# Nanobody variants against a bacterial PadR-family regulator

The target was a bacterial DNA-binding transcriptional regulator of the PadR family, possibly a single domain of it.

Target sequence: MENNDAVQSILSELRRGVIVIAVLSQLKEEQYGYSLLKRLADQGFEMDQGTLYPLLRRLESQGLLQSIWRIEDDAHPRRYYVISSAGTDALVRLMNEWNQIVGTVQKML

Starting nanobody, numbered sequentially along the chain: QVQLQESGGGLVQAGGSLRLSCAASGRTSSIDLLAWFRQTPGKEREFVAAIDIEIGDKLYADSVKGRLTISRGNAKNTVSLQMNVLKPDDTAVYYCAAFREVGFRTKIYWGQGTQVTVSS

Predicted complex (target, then binder):
């Protein structure tokens, strides 16, 4: 295994640690999956739907998101997601913990 | 991979009622919504109502609110459409549809349809 491959794997783990913060922060208004993918990518946080879709389903099952079905103009349903009140509370706690982690790690460097 | 069977269509006088039923069979564990659509000759299919299979949340087209009611049937992956105060404009072929989420896309499975005719 090349050192670059190992480093890329570690970088992926780092991004997974903050992905929930990124996702919750973008769901203050309703978004469907592809629009959320684009919003995240436009802000420098790219991922594929194979990563995002299971995360959204898990966050909803944990009560941090809500989803609703809407019927679009072409009669195709889409699932829209929005942050729940519990998700908003969790986001505040996650941001506080993130700031503490950043401060702690920077002291070690 | 999913089969849908509608029943309950027929001829009814204006102001009357009908109850349509739809049963899904085959690979039903991944169905997210069951729905009713209708189509009159010369027009595109139009959404009527849908129900989330797991949690029971319902959606209705504005044109049918208050007159048509979707509900779960007795068996899992069945739905019914209670149709009250029927109007000639409700005359259409009514299709059952099943929607399955695949990532952020949905696959649609259609039934063969059942005719509802509302006479004056």
């Amino acid at each position: 295994m090349e050192n670059n491959d190992a480093v890329q794997s570690i970088l992926s783990e780092l991004r997974r640690g903050v992905i929930v913060i990124a996702v919750l922060s973008q769901l203050k208004e309703e978004q469907y999956g592809y629009s959320l993918l684009k919003r995240l990518a436009d802000q420098g946080f790219e991922m594929d739907q194979g990563t995002l879709y299971p995360l959204l389903r898990r966050l909803e099952s944990q009560g941090l998101l809500q989803s609703i079905w809407r019927i679009e103009d072409d009669a195709h349903p889409r699932r829209y997601y929005v942050i729940s009140s519990a998700g908003t509370d969790a986001l505040v706690r996650l941001m506080n913990e993130w700031n503490q982690i950043v401060g702690t790690v920077q002291k070690m460097l | 991979q999913v089969q849908l069977q509608e029943s309950g269509g027929g001829l009814v006088q204006a102001g009357g009622s009908l109850r349509l039923s739809c049963a899904a069979s085959g690979r039903t564990s991944s169905i997210d919504l069951l729905a009713w659509f209708r189509q009159t000759p010369g027009k595109e299919r139009e959404f009527v109502a849908a129900i989330d299979i797991e949690i029971g949340d319902k959606l209705y087209a504005d044109s049918v609110k208050g007159r048509l009611t979707i509900s779960r049937g007795n068996a899992k992956n069945t739905v019914s459409l209670q149709m009250n105060v029927l109007k000639p404009d409700d005359t259409a072929v009514y299709y059952c549809a099943a929607f399955r989420e695949v990532g952020f896309r949905t696959k649609i499975y259609w039934g063969q349809g059942t005719q509802v005719t509302v006479s004056s």

All structures and outcomes below are predictions from a structural model and have not been checked by experiment.

## 1. T106L

T106, in the nanobody's CDR3, rested against W69 and P77 in the target's strands. Leucine was predicted to strengthen binding, and this variant became the working design. L106 kept both partners, although D32 lost contact with target W69 and I108 with target H76. A larger, nonpolar side chain probably suited these rings better than threonine's hydroxyl.

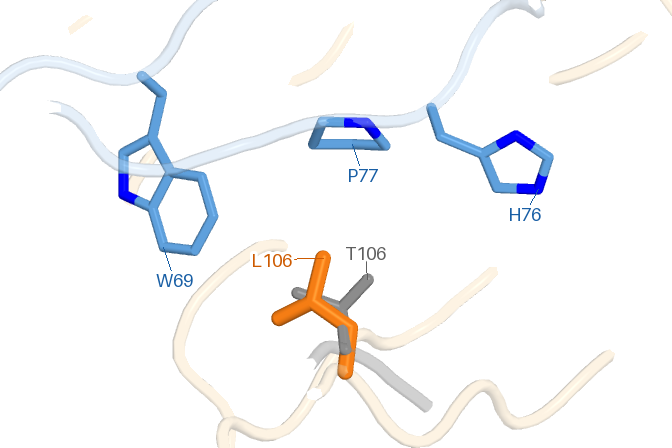
T106L beside target W69, H76 and P77, with the old side chain gray, the new one orange and target residues blue. Here and below, any dashes link polar atoms that lie close in one sampled model; the text counts only contacts that most of the models share.

## 2. L33Y + F99N + F104L + L106I

L33 (CDR1) and L106 touched target W69 and P77, and F99 (CDR3) touched P77. F104 (CDR3) nestled among the target's helical residues G33, Y34, L37, Q49, L52, Y53 and L56. The variant scored far below the working design. The nanobody shifted, L104 retained only target Y34 from that pocket, and N99 and I106 merely grazed the target. Lost nonpolar packing was a plausible cause, but no single mutation could be blamed.

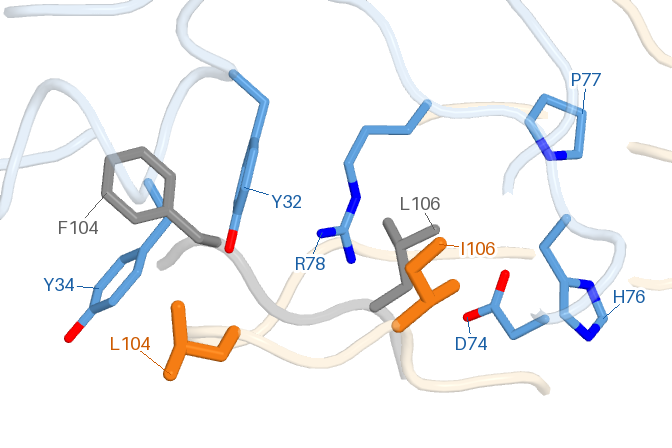
F104L and L106I near target Y34, H76, P77 and R78, with the old binder laid onto the new pose.

## 3. L33M + V102I + G103I + L106Y

Both leucines lay against target W69 and P77. In CDR3, V102 brushed target Q49, and G103 brushed Q49 and Y53. Together the mutations were predicted to weaken binding greatly. I103 gained contact with target Q49 and Y53, but the hydrogen bonds from E101 to Y53 and from the F104 backbone to Q49 disappeared. The added bulk may have disturbed the loop's fit.

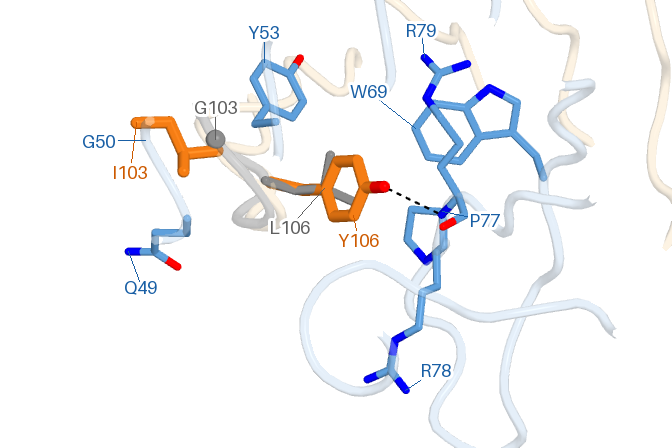
L106Y and G103I with target Q49, Y53, W69, P77, R78 and R79.

## 4. K58T

K58, in CDR2, had no lasting contact with the target. Threonine left predicted binding essentially unchanged, and the mutation was not kept. T58 also stayed clear of the target, which probably explained the tolerance.

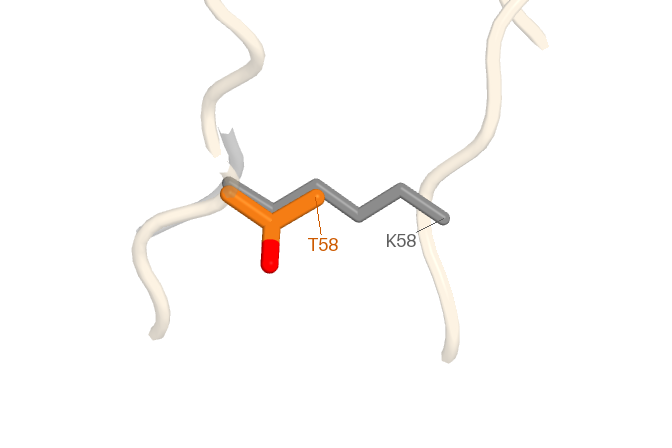
K58T, with no target residue close enough to be drawn.

## 5. L33M

L33, which met target W69 and P77, was next changed alone. Methionine was predicted to destabilize the complex. M33 touched the same residues, so the contacts did not explain the result. Its flexible, unbranched chain may have fitted less snugly.

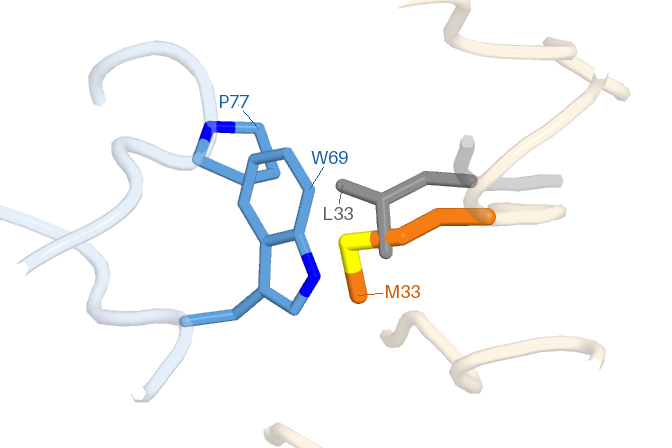
L33M beside target W69 and P77.

## 6. L33Y

Tyrosine took the place of the same leucine against target W69 and P77. The result was a large predicted loss. Y33 reached only W69. D52 (CDR2) lost its hydrogen bond to that tryptophan and replaced D32 as a salt-bridge partner of target R79. The ring was probably too large to fit without rearranging its neighbors.

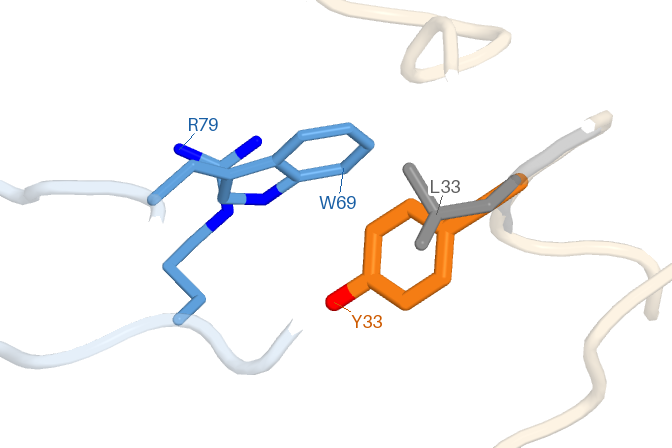
L33Y with target W69 and R79, the old binder laid onto the new pose.

## 7. L106Y

The other leucine on target W69 and P77, L106, was changed to tyrosine. This variant scored below the working design. Y106 kept W69, traded P77 for target R78 and hydrogen-bonded to the target R79 backbone, while E101 lost contact with W69. The new bond apparently did not make up for leucine's compact fit.

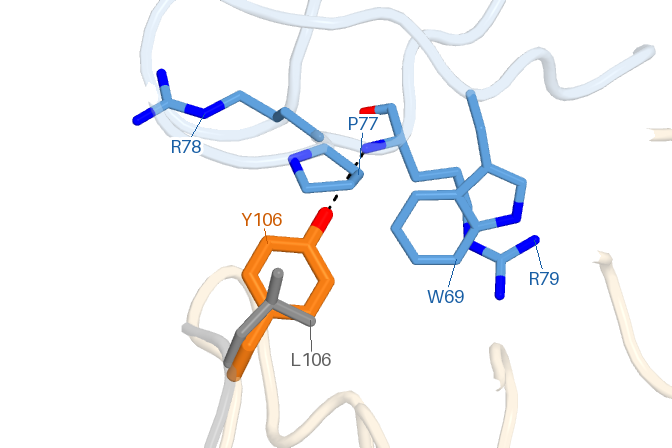
L106Y among target W69, P77, R78 and R79.

## 8. L59V + E101W + G103N + F104W

L59 (CDR2) lay on target W69 and I71. E101 (CDR3) hydrogen-bonded to target Y53 and formed a salt bridge with R79, G103 skimmed Q49 and Y53, and F104 filled the helical pocket. The combination was expected to hurt badly. The model found no reliable binding arrangement, so new contacts could not be assigned. Removing the charge while crowding CDR3 with tryptophans was one possible cause.

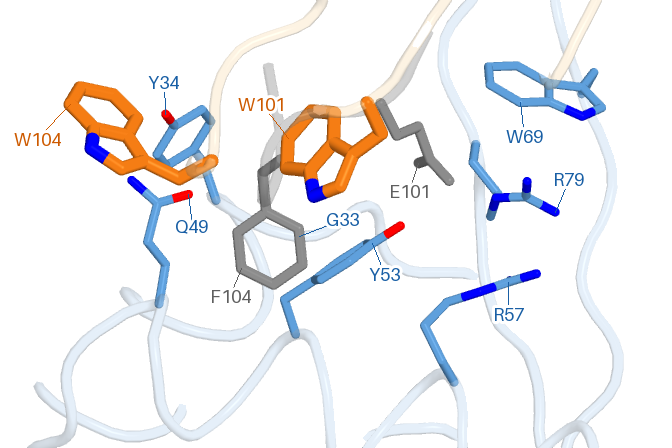
F104W and E101W near target Y34, Q49, Y53 and R79, with the variant laid onto the earlier design's pose.

## 9. L33W + E101T + L106T + I108Y

L33 and L106 covered target W69 and P77, E101 linked target Y53 and R79, and I108 (CDR3) made no persistent contact. Binding was predicted to weaken sharply, and the nanobody could not be placed with confidence. The variant undid T106L, removed an acid and enlarged position 33, any of which may have contributed.

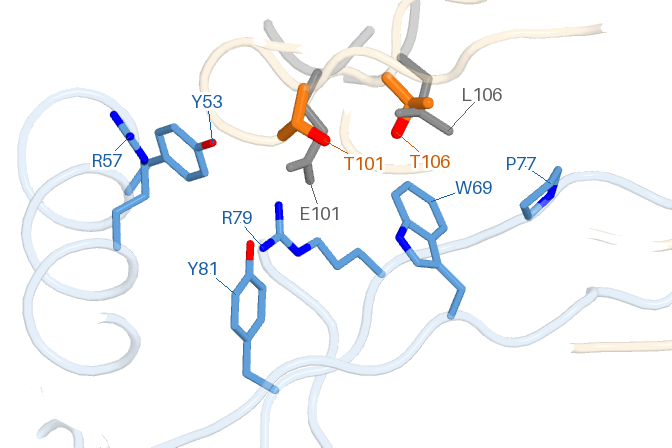
E101T and L106T with target Y53, W69, P77 and R79.

## 10. L33D

Aspartate replaced the leucine facing target W69 and P77. This single mutation was predicted to destabilize the complex severely, and no dependable pose emerged. A short, charged side chain probably could not supply the packing these rings needed.

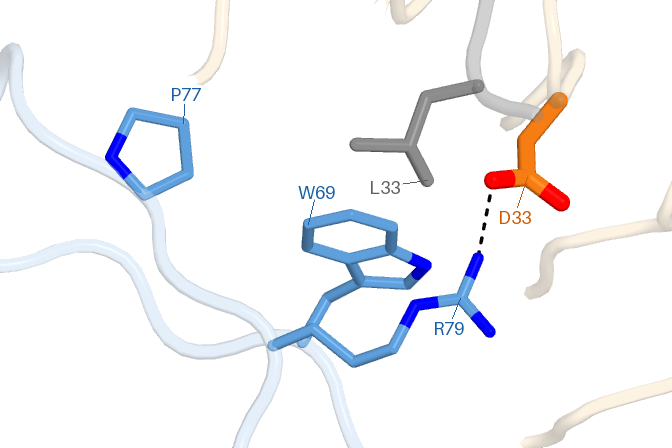
L33D near target W69, P77 and R79.

## 11. D32R + G103P + F104L + L106Y

D32 (CDR1) formed a salt bridge with target R79, and G103 lightly touched target Q49 and Y53. F104 occupied the pocket, and L106 met target W69 and P77. The variant fell far below the working design in score. R32 brought positive charge close to target R57 and R79, E101 lost its bridge to R79, and L104 packed only against target Y34. Repulsion and a poorly filled pocket probably added to the cost already seen for L106Y.

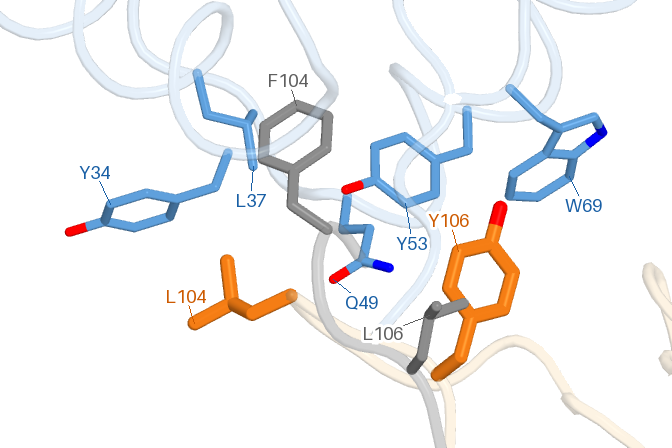
F104L and L106Y with target Y34, L37, Q49, Y53 and W69, the old binder laid onto the new pose.

## 12. D32N

D32, paired with target R79, was changed to its neutral amide. The mutation was expected to help and joined T106L in the working design. N32 gave up the salt bridge and leaned on target W69, while E54 (CDR2) gained a bridge to target R57. The original ion pair seemed dispensable, perhaps because other nanobody acids also served R79.

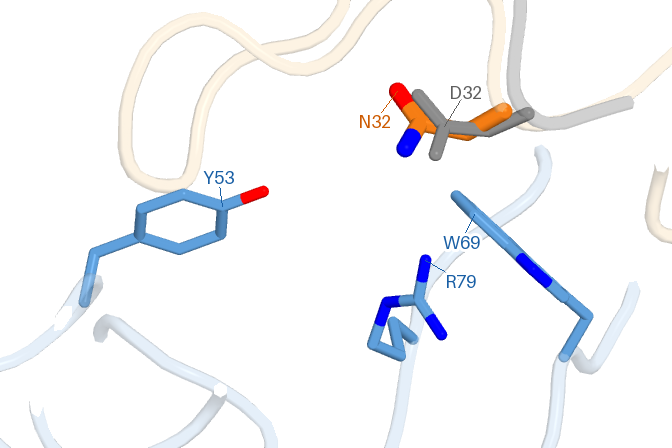
D32N beside target Y53, W69 and R79.

## 13. D52N + E54Y + E101D + L106F

D52 hydrogen-bonded to target W69 and paired with R79, and E54 paired with target R57. E101 engaged target Y53 and R79, and L106 sat on W69 and P77. The predicted loss was large, with no trustworthy pose. Removing two acids and shortening another may have undone the pairing with the target's arginines, although L106F could also have contributed.

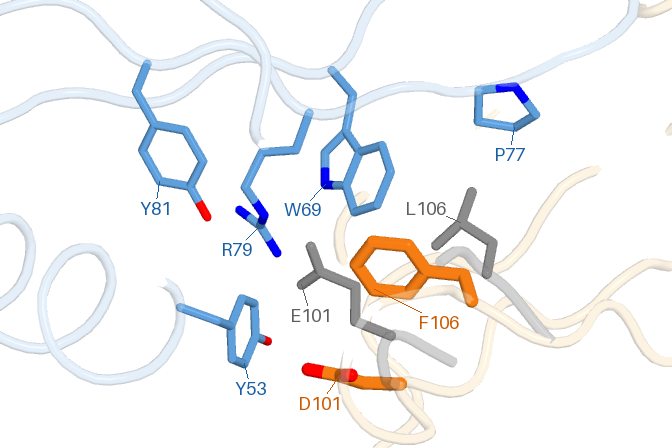
E101D and L106F near target Y53, W69, P77 and R79, with the variant laid onto the earlier design's pose.

## 14. D57N

The nanobody's D57, in CDR2, did not regularly touch the target. With asparagine it scored about level with the working design, which was retained. N57 likewise stayed off the interface, so charge here appeared to matter little.

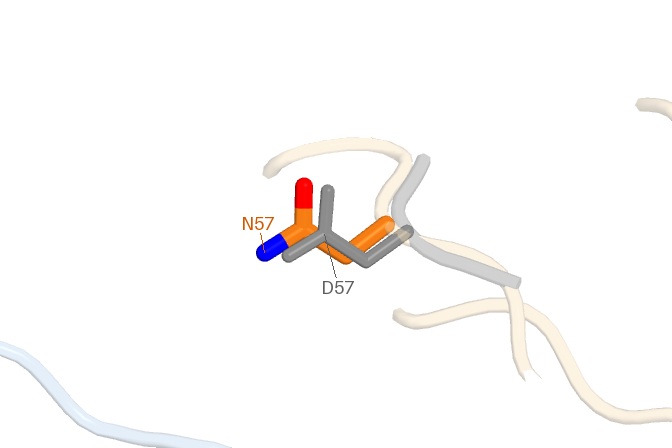
D57N, with no target residue near enough to be shown.

## 15. L34M + I55T + D57N + R105D

The nanobody's L34 (CDR1), I55 and D57 (both CDR2) had no stable target contacts, whereas R105 (CDR3) lay against target Y34. The set was predicted to stabilize the complex and was carried forward whole. D105 kept the packing and added a hydrogen bond to Y34, though framework F47 lost a backbone bond to target D74. The other mutated residues remained out of contact. A carboxylate suits a tyrosine hydroxyl, making R105D a plausible contributor, but it was never tested alone.

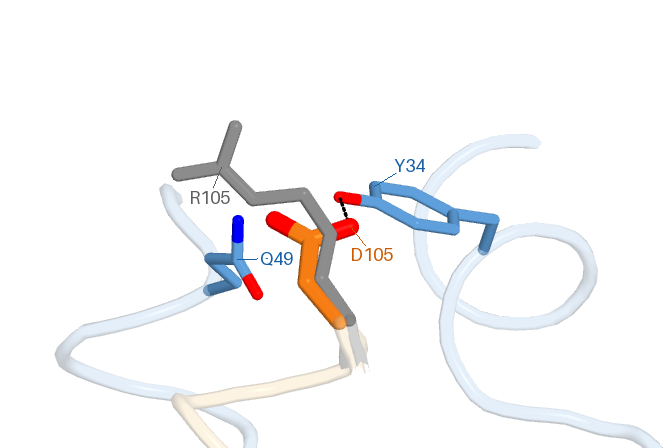
R105D with target Y34 and Q49.

## 16. N32V + E101I + F104L + L106V

N32 by now only grazed target W69 and R79. E101 bonded to target Y53 and R79, F104 filled the pocket, and L106 touched target W69 and P77. These mutations were predicted to weaken binding substantially. L104 kept most pocket contacts but missed target L56, I101 made neither polar bond, and V106 lost P77. The lost bonds and reduced packing probably shared the cost.

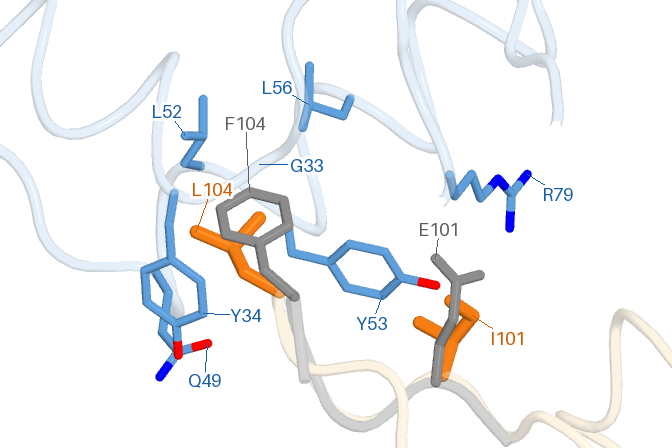
F104L and E101I among target Y34, Q49, L52, Y53, L56 and R79.

## 17. N32D

N32, in light contact with target W69 and R79, was returned to aspartate. No appreciable change in binding was predicted, and N32 stayed. D32 touched both residues just as lightly and did not recover its salt bridge. The earlier advantage of asparagine therefore seemed to depend on the surrounding sequence.

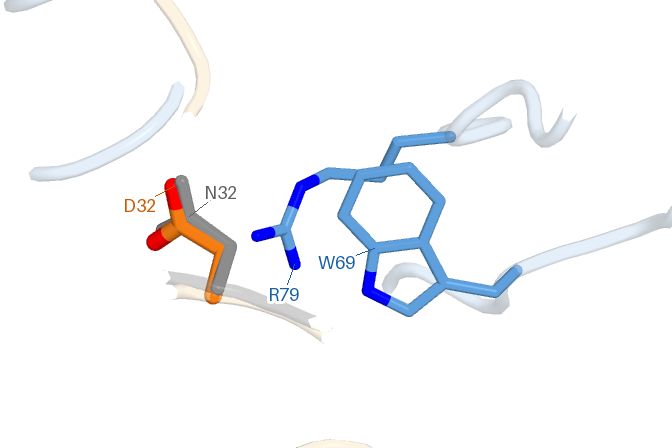
N32D beside target W69 and R79.

## 18. L33E

Glutamate replaced L33 at target W69 and P77. It was expected to hurt considerably. E33 formed salt bridges with target R57 and R79 and a hydrogen bond to W69, but the nanobody moved, E33 missed P77, and D52 lost its hold on W69. The new polar bonds apparently did not repay the disrupted fit.

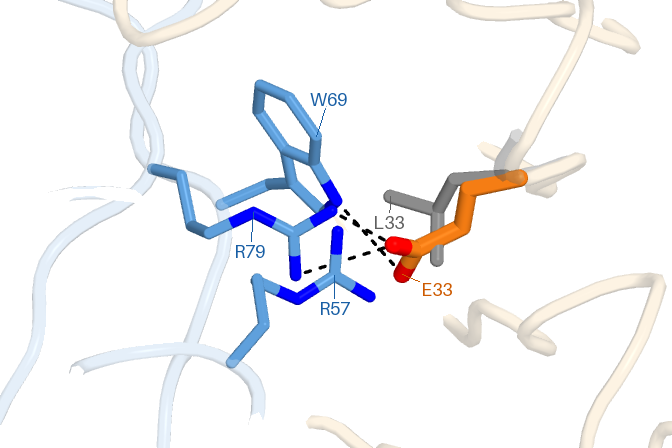
L33E with target R57, W69 and R79, the old binder laid onto the new pose.

## 19. L33I

L33, still against target W69 and P77, was exchanged for its isomer. The variant scored far below the working design. I33 kept both contacts, but D52 lost its hydrogen bond to W69 and L59 no longer reached that ring. Branching nearer the backbone may have altered how W69 sat against CDR2.

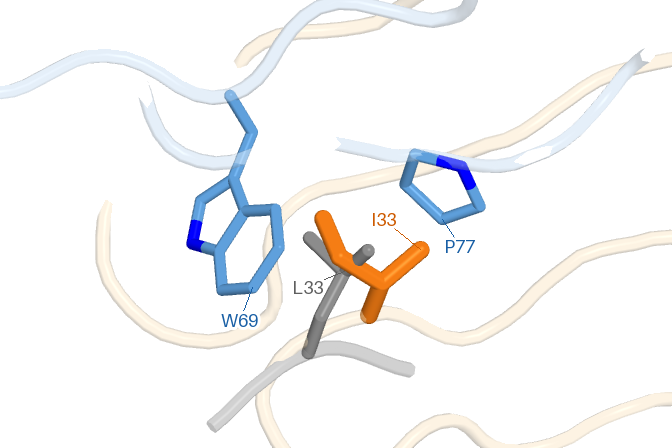
L33I beside target W69 and P77.

## Final design and target preferences

The best design was variant 15, carrying D32N + L34M + I55T + D57N + R105D + T106L. It scored far above the starting nanobody, and its interface was predicted with confidence.

Final sequence: QVQLQESGGGLVQAGGSLRLSCAASGRTSSINLMAWFRQTPGKEREFVAAIDIETGNKLYADSVKGRLTISRGNAKNTVSLQMNVLKPDDTAVYYCAAFREVGFDLKIYWGQGTQVTVSS

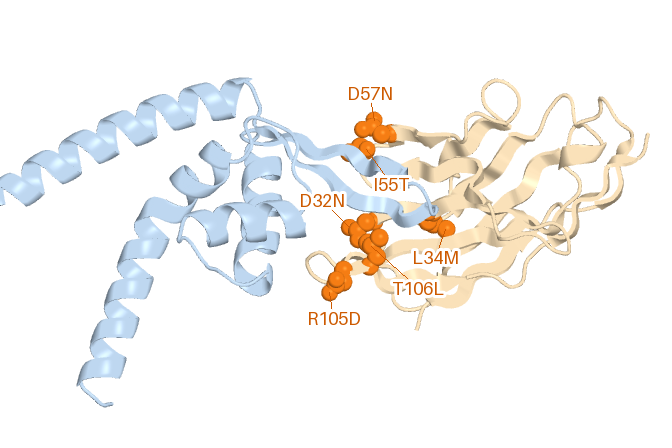
The final complex, with the target pale blue, the binder pale orange and side chains that differ from the start as orange spheres.

On the target's strands, the predictions favored leucine at nanobody positions 33 and 106, against W69 and P77. Position 33 was especially strict, as every replacement tried alone brought a predicted loss. Around these leucines, F99 covered target P77, F47 and L59 covered target I71, and D52 hydrogen-bonded to target W69.

On the helical side, the predictions favored keeping F104 in the pocket and E101 between target Y53 and R79, although both were only ever changed alongside other residues. An acid at 105 offered a hydrogen bond to target Y34. Nanobody positions 57 and 58 tolerated the changes tried, and position 32 accepted asparagine or aspartate.

The predictions argued against any other shape or charge tried at 33, against tyrosine at 106 and, less firmly, against replacing G103 or placing positive charge near target R57 and R79. Added polar bonds were generally not favored when they cost the nonpolar fit on target W69 and P77.